Target, an RnfH family protein from Gammaproteobacteria: MERTQQVWVAFAVPEQQFLISVPFEEGMTAAQAVQASGLSNQVDLPEPLQLGIFGVKVETDAVVHAGDRVEVFT

Starting antibody Fv: VH: EVKLVESGGGLVQPGGSLTLSCATSGFTFDLYYMYWVRQTPEKRLEWVAYITPYKNPTYYSDAVKGRFTISRDNAKNTLFLQMSRLKSEDTAVYYCARMTKGPLAYWGQGTSVTVSS VL: DVVMTQTPLSLPVSLGDQASISCRSSQSLLDSDGSSLLHWYLQKPGQSPKLLIYKVSNRASGVPDRFSGSGSGTDFTLKISRVEAEDLGVYFCSQLNIDFKVTFGGGTKLEIK

Predicted structure:
């Protein structure tokens, strides 16, 4: 049947590093992965928000795939 | 800078309806838990509702559950509160707020709602 | 619901005095990481509330170091070491717990005697 797969959300500041897994869903965007991670509840996120997938800059509405790592750039 | 600007308040009769708006700027609106909090004429602060960033589940205080609807339009960076079946005890200044790192870190200026017969 | 109780309701002071405001919660606000989910807001006359201190003792950006918070679990205190005119207004304690629901204390009005 269906398997739950994951997407990772990464962010680092000098004092702390975050790596949070979230359940993957078809059509999930990079911004939605960050939303699902709850990262905004734990740290001040940079503005403007800049995201990457495996280190490559993407638009916030870029679609992610299972196993992707979304990074919030500083 | 983070900006939250409420609008849509006014005078309504009991049983009436009103929709409040909160225009936001200076941050990536989609990422944040957003709240409505009201201040009564006695100056007490009361939580009204919040809406989550992911898939937008909504939560309400018992005082407003079933009568009020919180919603967001992420494309327009705008939070809403639809109020129906208004009662005199709903009279308050309504604030839009953003949660960050635990507390409600940013508040708008508020919009006044008066429910009077 | 978590009930927040503030004392005193009114706190008259002279400029330069120390002020102390108490806040108690009906339930422990202790989180699994050892921090307590207790926050303080200041509402100056004619303004909206503004975050002053979060998680007991962390000052929000721009808040002078004459403001300090302490406490844990159910009992919390806000202190102002030397009251200035800009500090006058109503102070609210608040909890925002792991369920993201919020309750506020009844407020303490800091005013000139």
């Amino acid at each position: 049947m269906e398997r739950t797969q994951q997407v990772w959300v990464a962010f680092a500041v000098p004092e702390q590093q975050f790596l949070i897994s979230v359940p993957f869903e078809e059509g999930m965007t990079a911004a939605q992965a960050v939303q699902a991670s709850g990262l905004s509840n734990q740290v001040d996120l940079p503005e403007p928000l800049q995201l990457g997938i495996f280190g490559v800059k993407v638009e916030t509405d870029a679609v992610v795939h299972a196993g992707d790592r979304v990074e919030v750039f500083t | 800078e983070v900006k939250l600007v409420e609008s849509g308040g006014g005078l309504v009769q009991p049983g009436g309806s009103l929709t409040l708006s909160c225009a936001t700027s200076g941050f990536t609106f989609d990422l944040y838990y957003m709240y409505w909090v009201r201040q009564t004429p006695e100056k007490r602060l009361e939580w009204v509702a919040y809406i989550t960033p992911y898939k937008n589940p909504t939560y309400y205080s018992d005082a407003v559950k079933g009568r009020f609807t919180i919603s967001r339009d992420n494309a327009k960076n705008t939070l809403f509160l639809q109020m129906s079946r208004l009662k005199s005890e709903d009279t308050a200044v309504y604030y839009c707020a953003r949660m960050t790192k635990g507390p409600l870190a940013y508040w708008g200026q508020g919009t006044s709602v008066t429910v009077s017969s | 619901d978590v009930v927040m109780t503030q004392t005193p309701l009114s706190l008259p002071v002279s400029l330069g005095d120390q002020a102390s405001i108490s806040c108690r919660s009906s339930q422990s606000l202790l989180d699994s990481d050892g921090s307590s989910l207790l926050h303080w807001y200041l509402q100056k006359p004619g303004q909206s509330p503004k975050l002053l201190i979060y998680k007991v003792s962390n000052r929000a950006s721009g808040v002078p170091d004459r403001f300090s918070g302490s406490g844990s679990g159910t009992d919390f205190t806000l202190k102002i070491s030397r009251v200035e005119a800009e500090d006058l207004g109503v102070y609210f304690c608040s909890q925002l717990n792991i369920d993201f629901k919020v309750t506020f204390g009844g407020g303490t009005k800091l005013e000139i005697k």

The site combined helical target residues, including V34, Q35, A36, S40 and N41, with loops bearing the hydrophobic L45 and L49 and the acidic E25, D44 and E47. The starting antibody met it through the three heavy-chain CDRs. Antibody residues carry the prefix H: (heavy) or L: (light) and are numbered sequentially along each chain; target residues have no prefix.

All structures and effects on binding described here were computed, and none was measured in a laboratory. Each candidate was made from, and compared with, the best design so far, called the incumbent.

## Candidate 1: H:P53Q

With H:P53Q in CDR-H2, predicted affinity fell sharply. The proline had rested against Q35, whereas the glutamine variant could not be placed reliably on the target. Proline offers a compact surface and restricts the backbone, and a flexible polar chain may have lost both advantages.

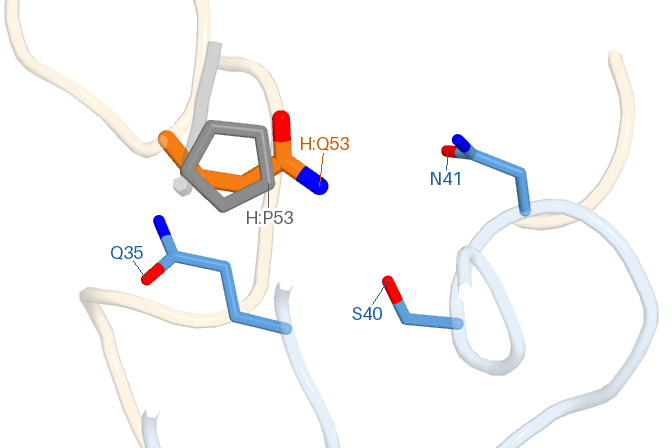
H:P53Q near Q35, S40 and N41, with the old side chain gray, the new one orange and target residues blue. Throughout, dashed lines are the polar contacts of just the one model drawn; the text counts only contacts that most of the models share.

## Candidate 2: H:Y32E

The CDR-H1 mutation H:Y32E ranked far lower. The tyrosine had lain against S40, and no dependable binding geometry emerged for glutamate. Exchanging a broad ring for a negative charge probably suited this acidic site poorly.

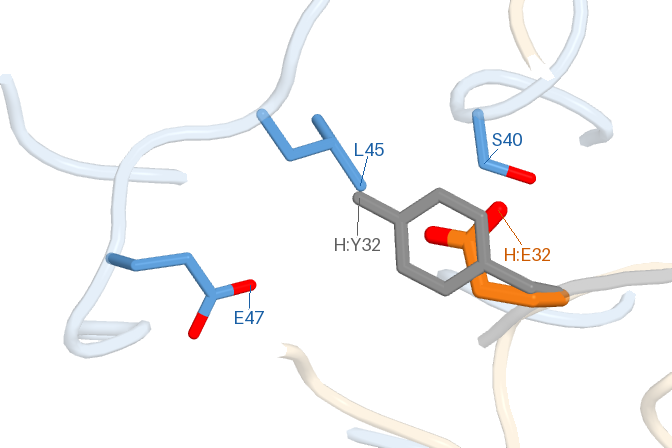
H:Y32E laid onto the earlier design's pose, with S40, L45 and E47.

## Candidate 3: H:Y32F

H:Y32F was expected to be a much weaker binder. Phenylalanine retained the ring that had met S40, yet its position on the target was uncertain. This pointed to a role for the tyrosine hydroxyl, although the starting contacts showed no hydrogen bond from it to the target.

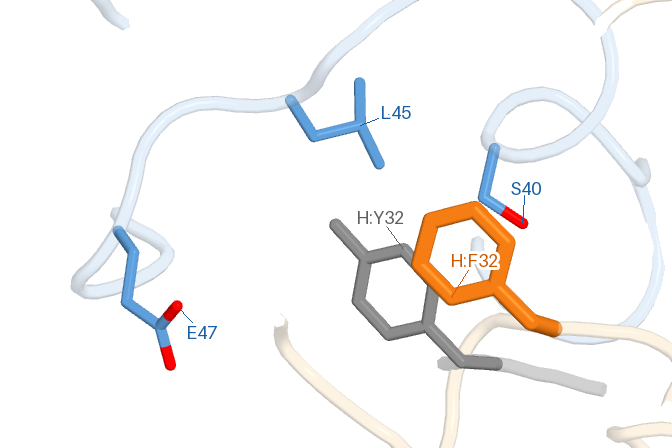
H:Y32F with S40, L45 and E47.

## Candidate 4: H:L31S

H:L31S, also in CDR-H1, underperformed badly in silico. Leucine had nestled against V34, L45 and L49 while its backbone hydrogen-bonded to S40. The serine variant yielded no trustworthy complex, plausibly because so small and polar a side chain could not cover that hydrophobic patch.

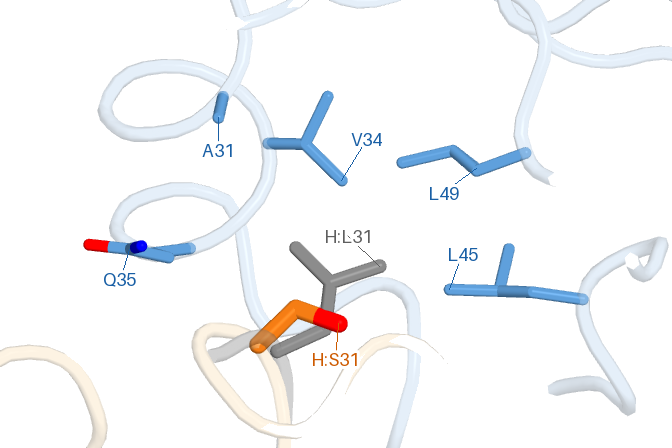
H:L31S laid onto the earlier design's pose, with V34, L45 and L49.

## Candidate 5: H:Y54H and H:K55H

Together, the CDR-H2 mutations H:Y54H and H:K55H lowered predicted affinity. H:Y54 had hydrogen-bonded to E25 and spread across M28, Q32, Q35 and A36, while H:K55 had formed a salt bridge with E25. The variant's placement was unresolved. Histidine is shorter than either residue and mostly neutral, so both links to E25 may have suffered, but the two effects could not be separated.

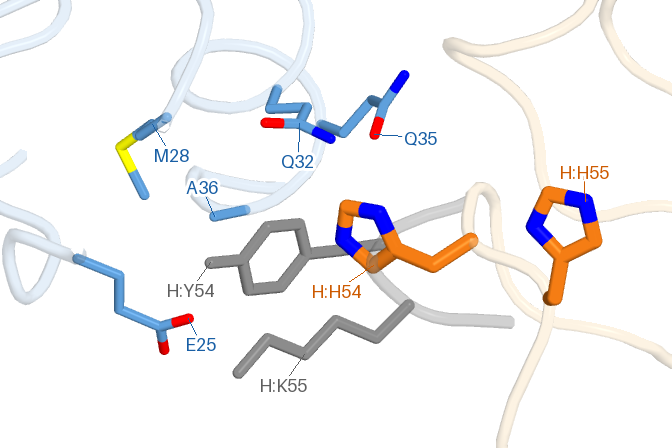
H:Y54H and H:K55H laid onto the earlier design's pose, with E25, M28, Q32, Q35 and A36.

## Candidate 6: H:Y32K

H:Y32K was far inferior by the score. Lysine replaced the ring beside S40 and left the docking in doubt, even though a positive charge might seem suited to an acidic site. Since glutamate and phenylalanine had also fared poorly, the position appeared to need tyrosine's ring and hydroxyl together.

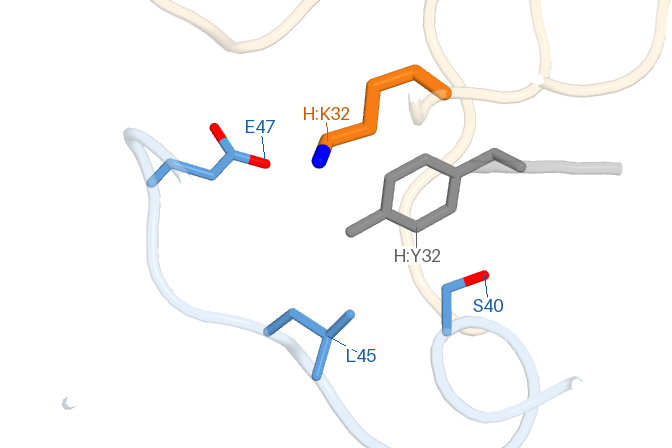
H:Y32K with S40, L45 and E47.

## Candidate 7: H:D30Y

Predicted affinity rose with H:D30Y in CDR-H1. Aspartate had contributed only a backbone hydrogen bond to Q35. Tyrosine preserved that bond and laid its side chain against A31 and Q35, although H:Y54 lost touch with M28. Covering more of the helix probably helped, as may the removal of a negative charge. This candidate became the incumbent.

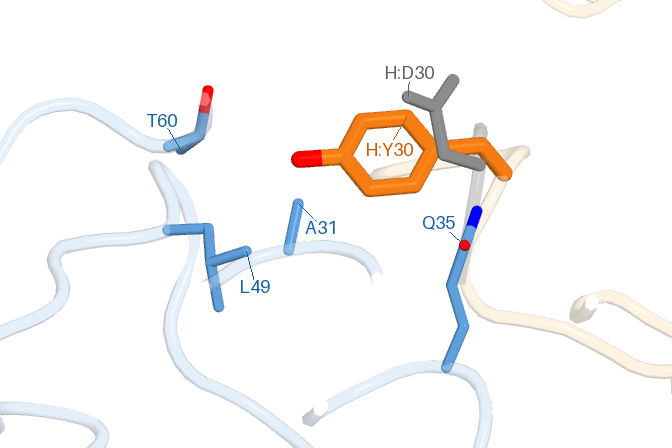
H:D30Y with A31, Q35, L49 and T60.

## Candidate 8: H:L31V and H:P57K

The pairing of H:L31V with H:P57K outperformed the incumbent in silico. In that incumbent, leucine had touched V34 and L49; valine touched L45 instead and kept the backbone hydrogen bond to S40. H:T28 also came against L49, and H:K101 in CDR-H3 gained a backbone-to-backbone hydrogen bond with S40.

Position H:57, in CDR-H2, made no persistent target contact as either proline or lysine. The smaller valine may have let the loops settle differently, or the lysine may have acted through charge or loop shape. Neither was tested alone, and both were carried forward.

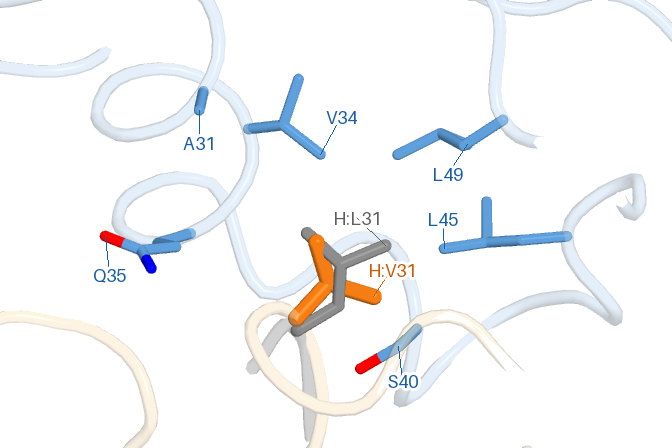
H:L31V with V34, S40, L45 and L49.

## Candidate 9: H:Y30E

H:Y30E ranked far below the new incumbent. It removed the ring that had covered A31 and Q35, and the resulting complex was too uncertain to interpret. Glutamate restored the negative charge of the original aspartate and presumably could not replace the aromatic surface.

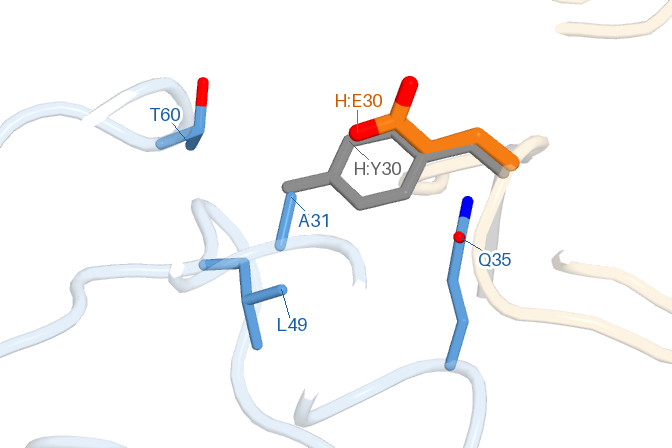
H:Y30E laid onto the earlier design's pose, with A31, Q35, L49 and T60.

## Candidate 10: H:T28R

For H:T28R in CDR-H1, a steep fall in affinity was predicted. Threonine had hydrogen-bonded to E47 through both backbone and side chain while touching L49. Arginine might in principle have paired with E47, but no convincing arrangement was found. The close fit of a short hydroxyl-bearing residue seemed to matter more than complementary charge.

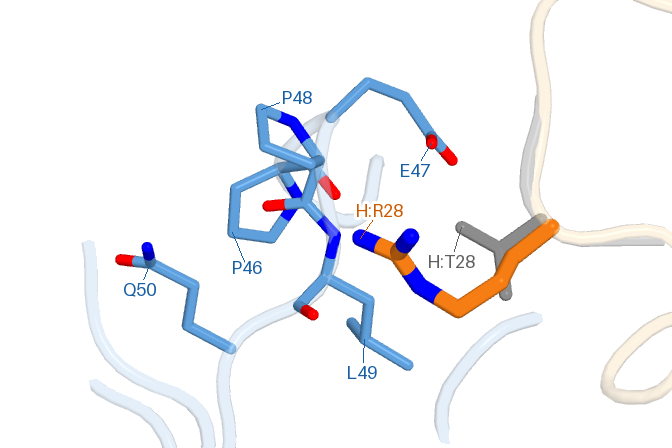
H:T28R laid onto the earlier design's pose, with P46, E47, P48 and L49.

## Candidate 11: H:V31W

H:V31W underperformed by a wide margin in silico. Where valine had touched L45, tryptophan reached A31, V34, Q35, L45 and L49, and the backbone bond to S40 survived. However, H:T28 lost its contact with L49 and H:Y30 its contact with A31. The bulky indole apparently displaced its neighbours, so one residue's wider reach did not improve the interface as a whole.

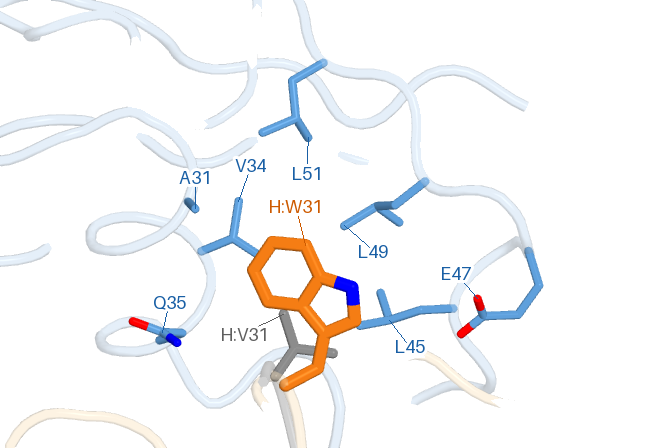
H:V31W with A31, V34, Q35, L45 and L49.

## Candidate 12: H:Y30S

A much weaker binder was expected from H:Y30S. Tyrosine's contacts with A31 and Q35 gave way to a poorly defined complex. Serine retained a hydroxyl and carried no charge, suggesting that tyrosine's advantage involved its ring and went beyond the removal of an acid.

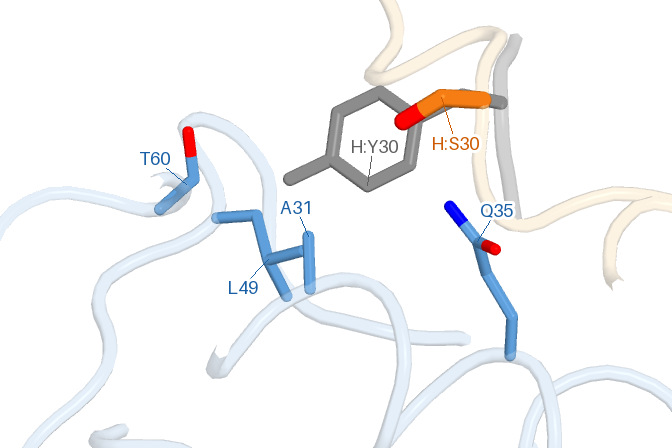
H:Y30S with A31, Q35, L49 and T60.

## Candidate 13: H:Y54I

Computed affinity dropped heavily with H:Y54I. The tyrosine had bonded to E25 and lain along Q32, Q35 and A36, whereas the isoleucine variant had no reliable orientation. A branched aliphatic chain lacks both a hydrogen-bond donor and a flat face, so hydrophobicity alone was probably insufficient here.

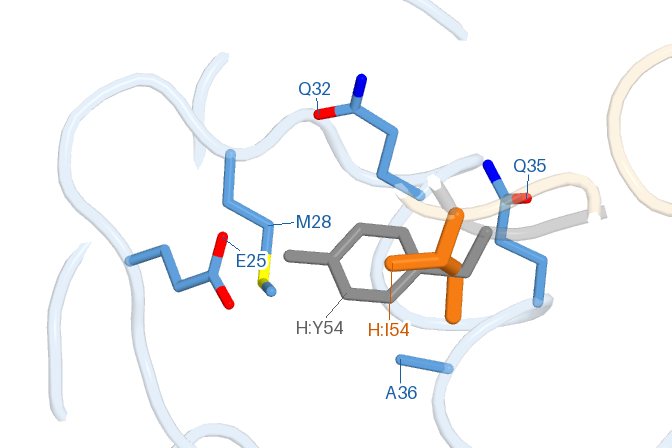
H:Y54I with E25, Q32, Q35 and A36.

## Candidate 14: H:Y30K and H:Y33L

Combining H:Y30K and H:Y33L in CDR-H1 gave a candidate far inferior by the score. Lysine kept the A31 contact and the backbone bond to Q35 and added a hydrogen bond to T60, but no longer lay against Q35. Leucine only grazed N41, where H:Y33 had made firm contact.

Elsewhere, H:V31 met Q35, H:R98 formed a salt bridge with D44 and H:T100 touched D44, while H:K101 lost its backbone bond to S40. The new contacts apparently could not compensate for the two lost rings, though neither mutation could be blamed individually.

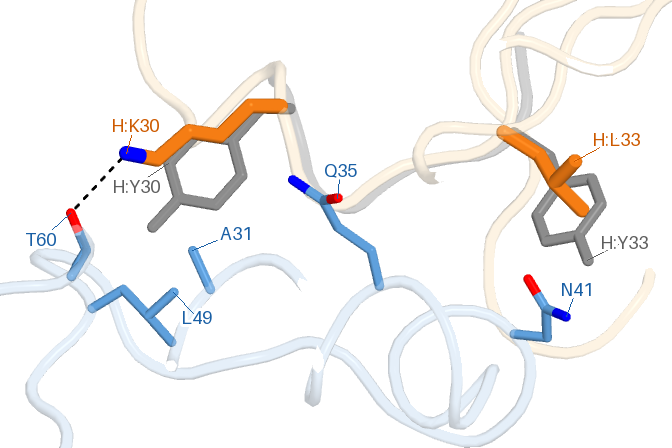
H:Y30K and H:Y33L with A31, Q35, N41 and T60.

## Candidate 15: H:Y30V

H:Y30V ranked much lower than the incumbent. Valine maintained the backbone bond to Q35 but gave up the side-chain contacts with A31 and Q35. H:Y54 regained M28, and H:T100 came against D44 as H:K101 ceased to lie against it. Valine was probably too short to cover the helix as tyrosine had.

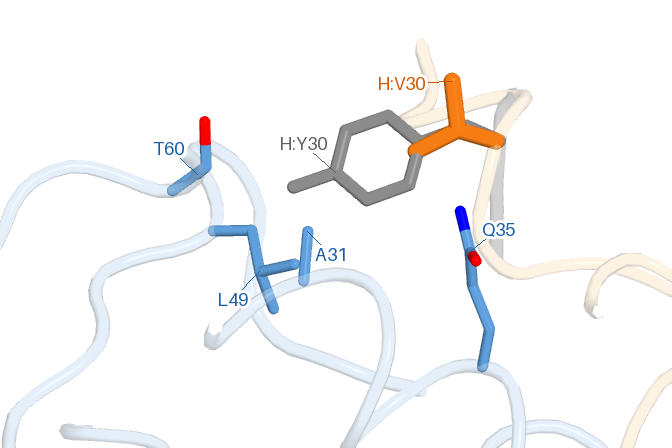
H:Y30V with A31, Q35, L49 and T60.

## Candidate 16: L:I98N

With L:I98N in CDR-L3, predicted affinity rose. Neither isoleucine nor asparagine made a lasting target contact, and the only contact gained was between H:Y54 and M28. That contact had also returned in the poorly ranked H:Y30V, so it offered little explanation, and any benefit was presumably indirect. The mutation was retained.

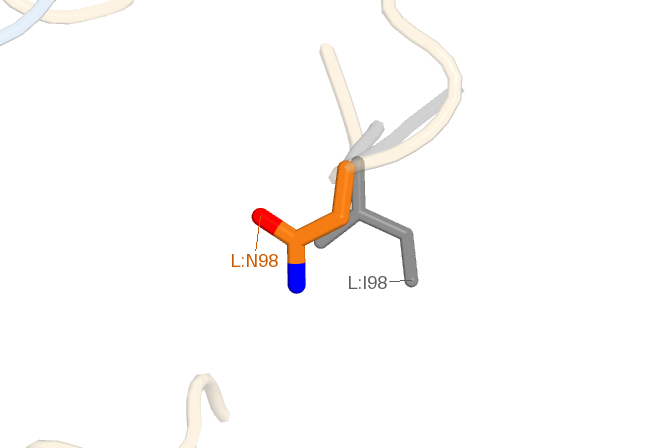
L:I98N, with no target residue close enough to be drawn.

## The resulting design

Candidate 16 was the best overall, carrying H:D30Y, H:L31V, H:P57K and L:I98N. It ranked far higher than the starting antibody, and its interface was predicted with confidence.

Final sequences: VH: EVKLVESGGGLVQPGGSLTLSCATSGFTFYVYYMYWVRQTPEKRLEWVAYITPYKNKTYYSDAVKGRFTISRDNAKNTLFLQMSRLKSEDTAVYYCARMTKGPLAYWGQGTSVTVSS VL: DVVMTQTPLSLPVSLGDQASISCRSSQSLLDSDGSSLLHWYLQKPGQSPKLLIYKVSNRASGVPDRFSGSGSGTDFTLKISRVEAEDLGVYFCSQLNNDFKVTFGGGTKLEIK

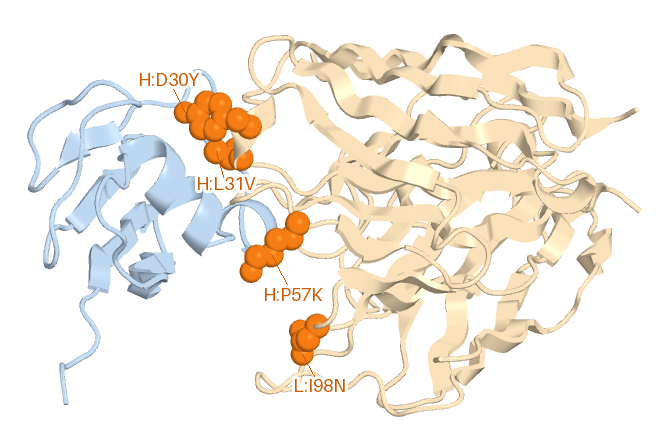
The whole final complex, with the target pale blue, the antibody pale orange and side chains differing from the start shown as orange spheres.

## What the target wanted

The predictions favored a closely fitted CDR-H1: a short hydrogen-bonding threonine at H:28 for E47, tyrosine at H:30 over A31 and Q35, a moderately sized aliphatic residue at H:31 by L45, and tyrosine at H:32 against S40. In CDR-H2 they favored proline at H:53 against Q35 and tyrosine at H:54, bonding to E25 while covering the helix.

H:Y33 against N41 and H:K55 paired with E25 also appeared worth keeping, although each was changed only alongside another residue. CDR-H3 completed the modelled interface without being mutated: H:M99 touched N41, H:K101 formed a salt bridge with D44, and the backbones of H:K101 and H:G102 bonded to the S40–N41 segment. H:K57 and L:N98 accompanied predicted gains without steady target contacts of their own.

The changes to avoid, by these predictions, were replacing the interface tyrosines or H:P53, making H:31 either small and polar or very bulky, and putting long positive side chains at H:28 or H:32 merely because the site was acidic.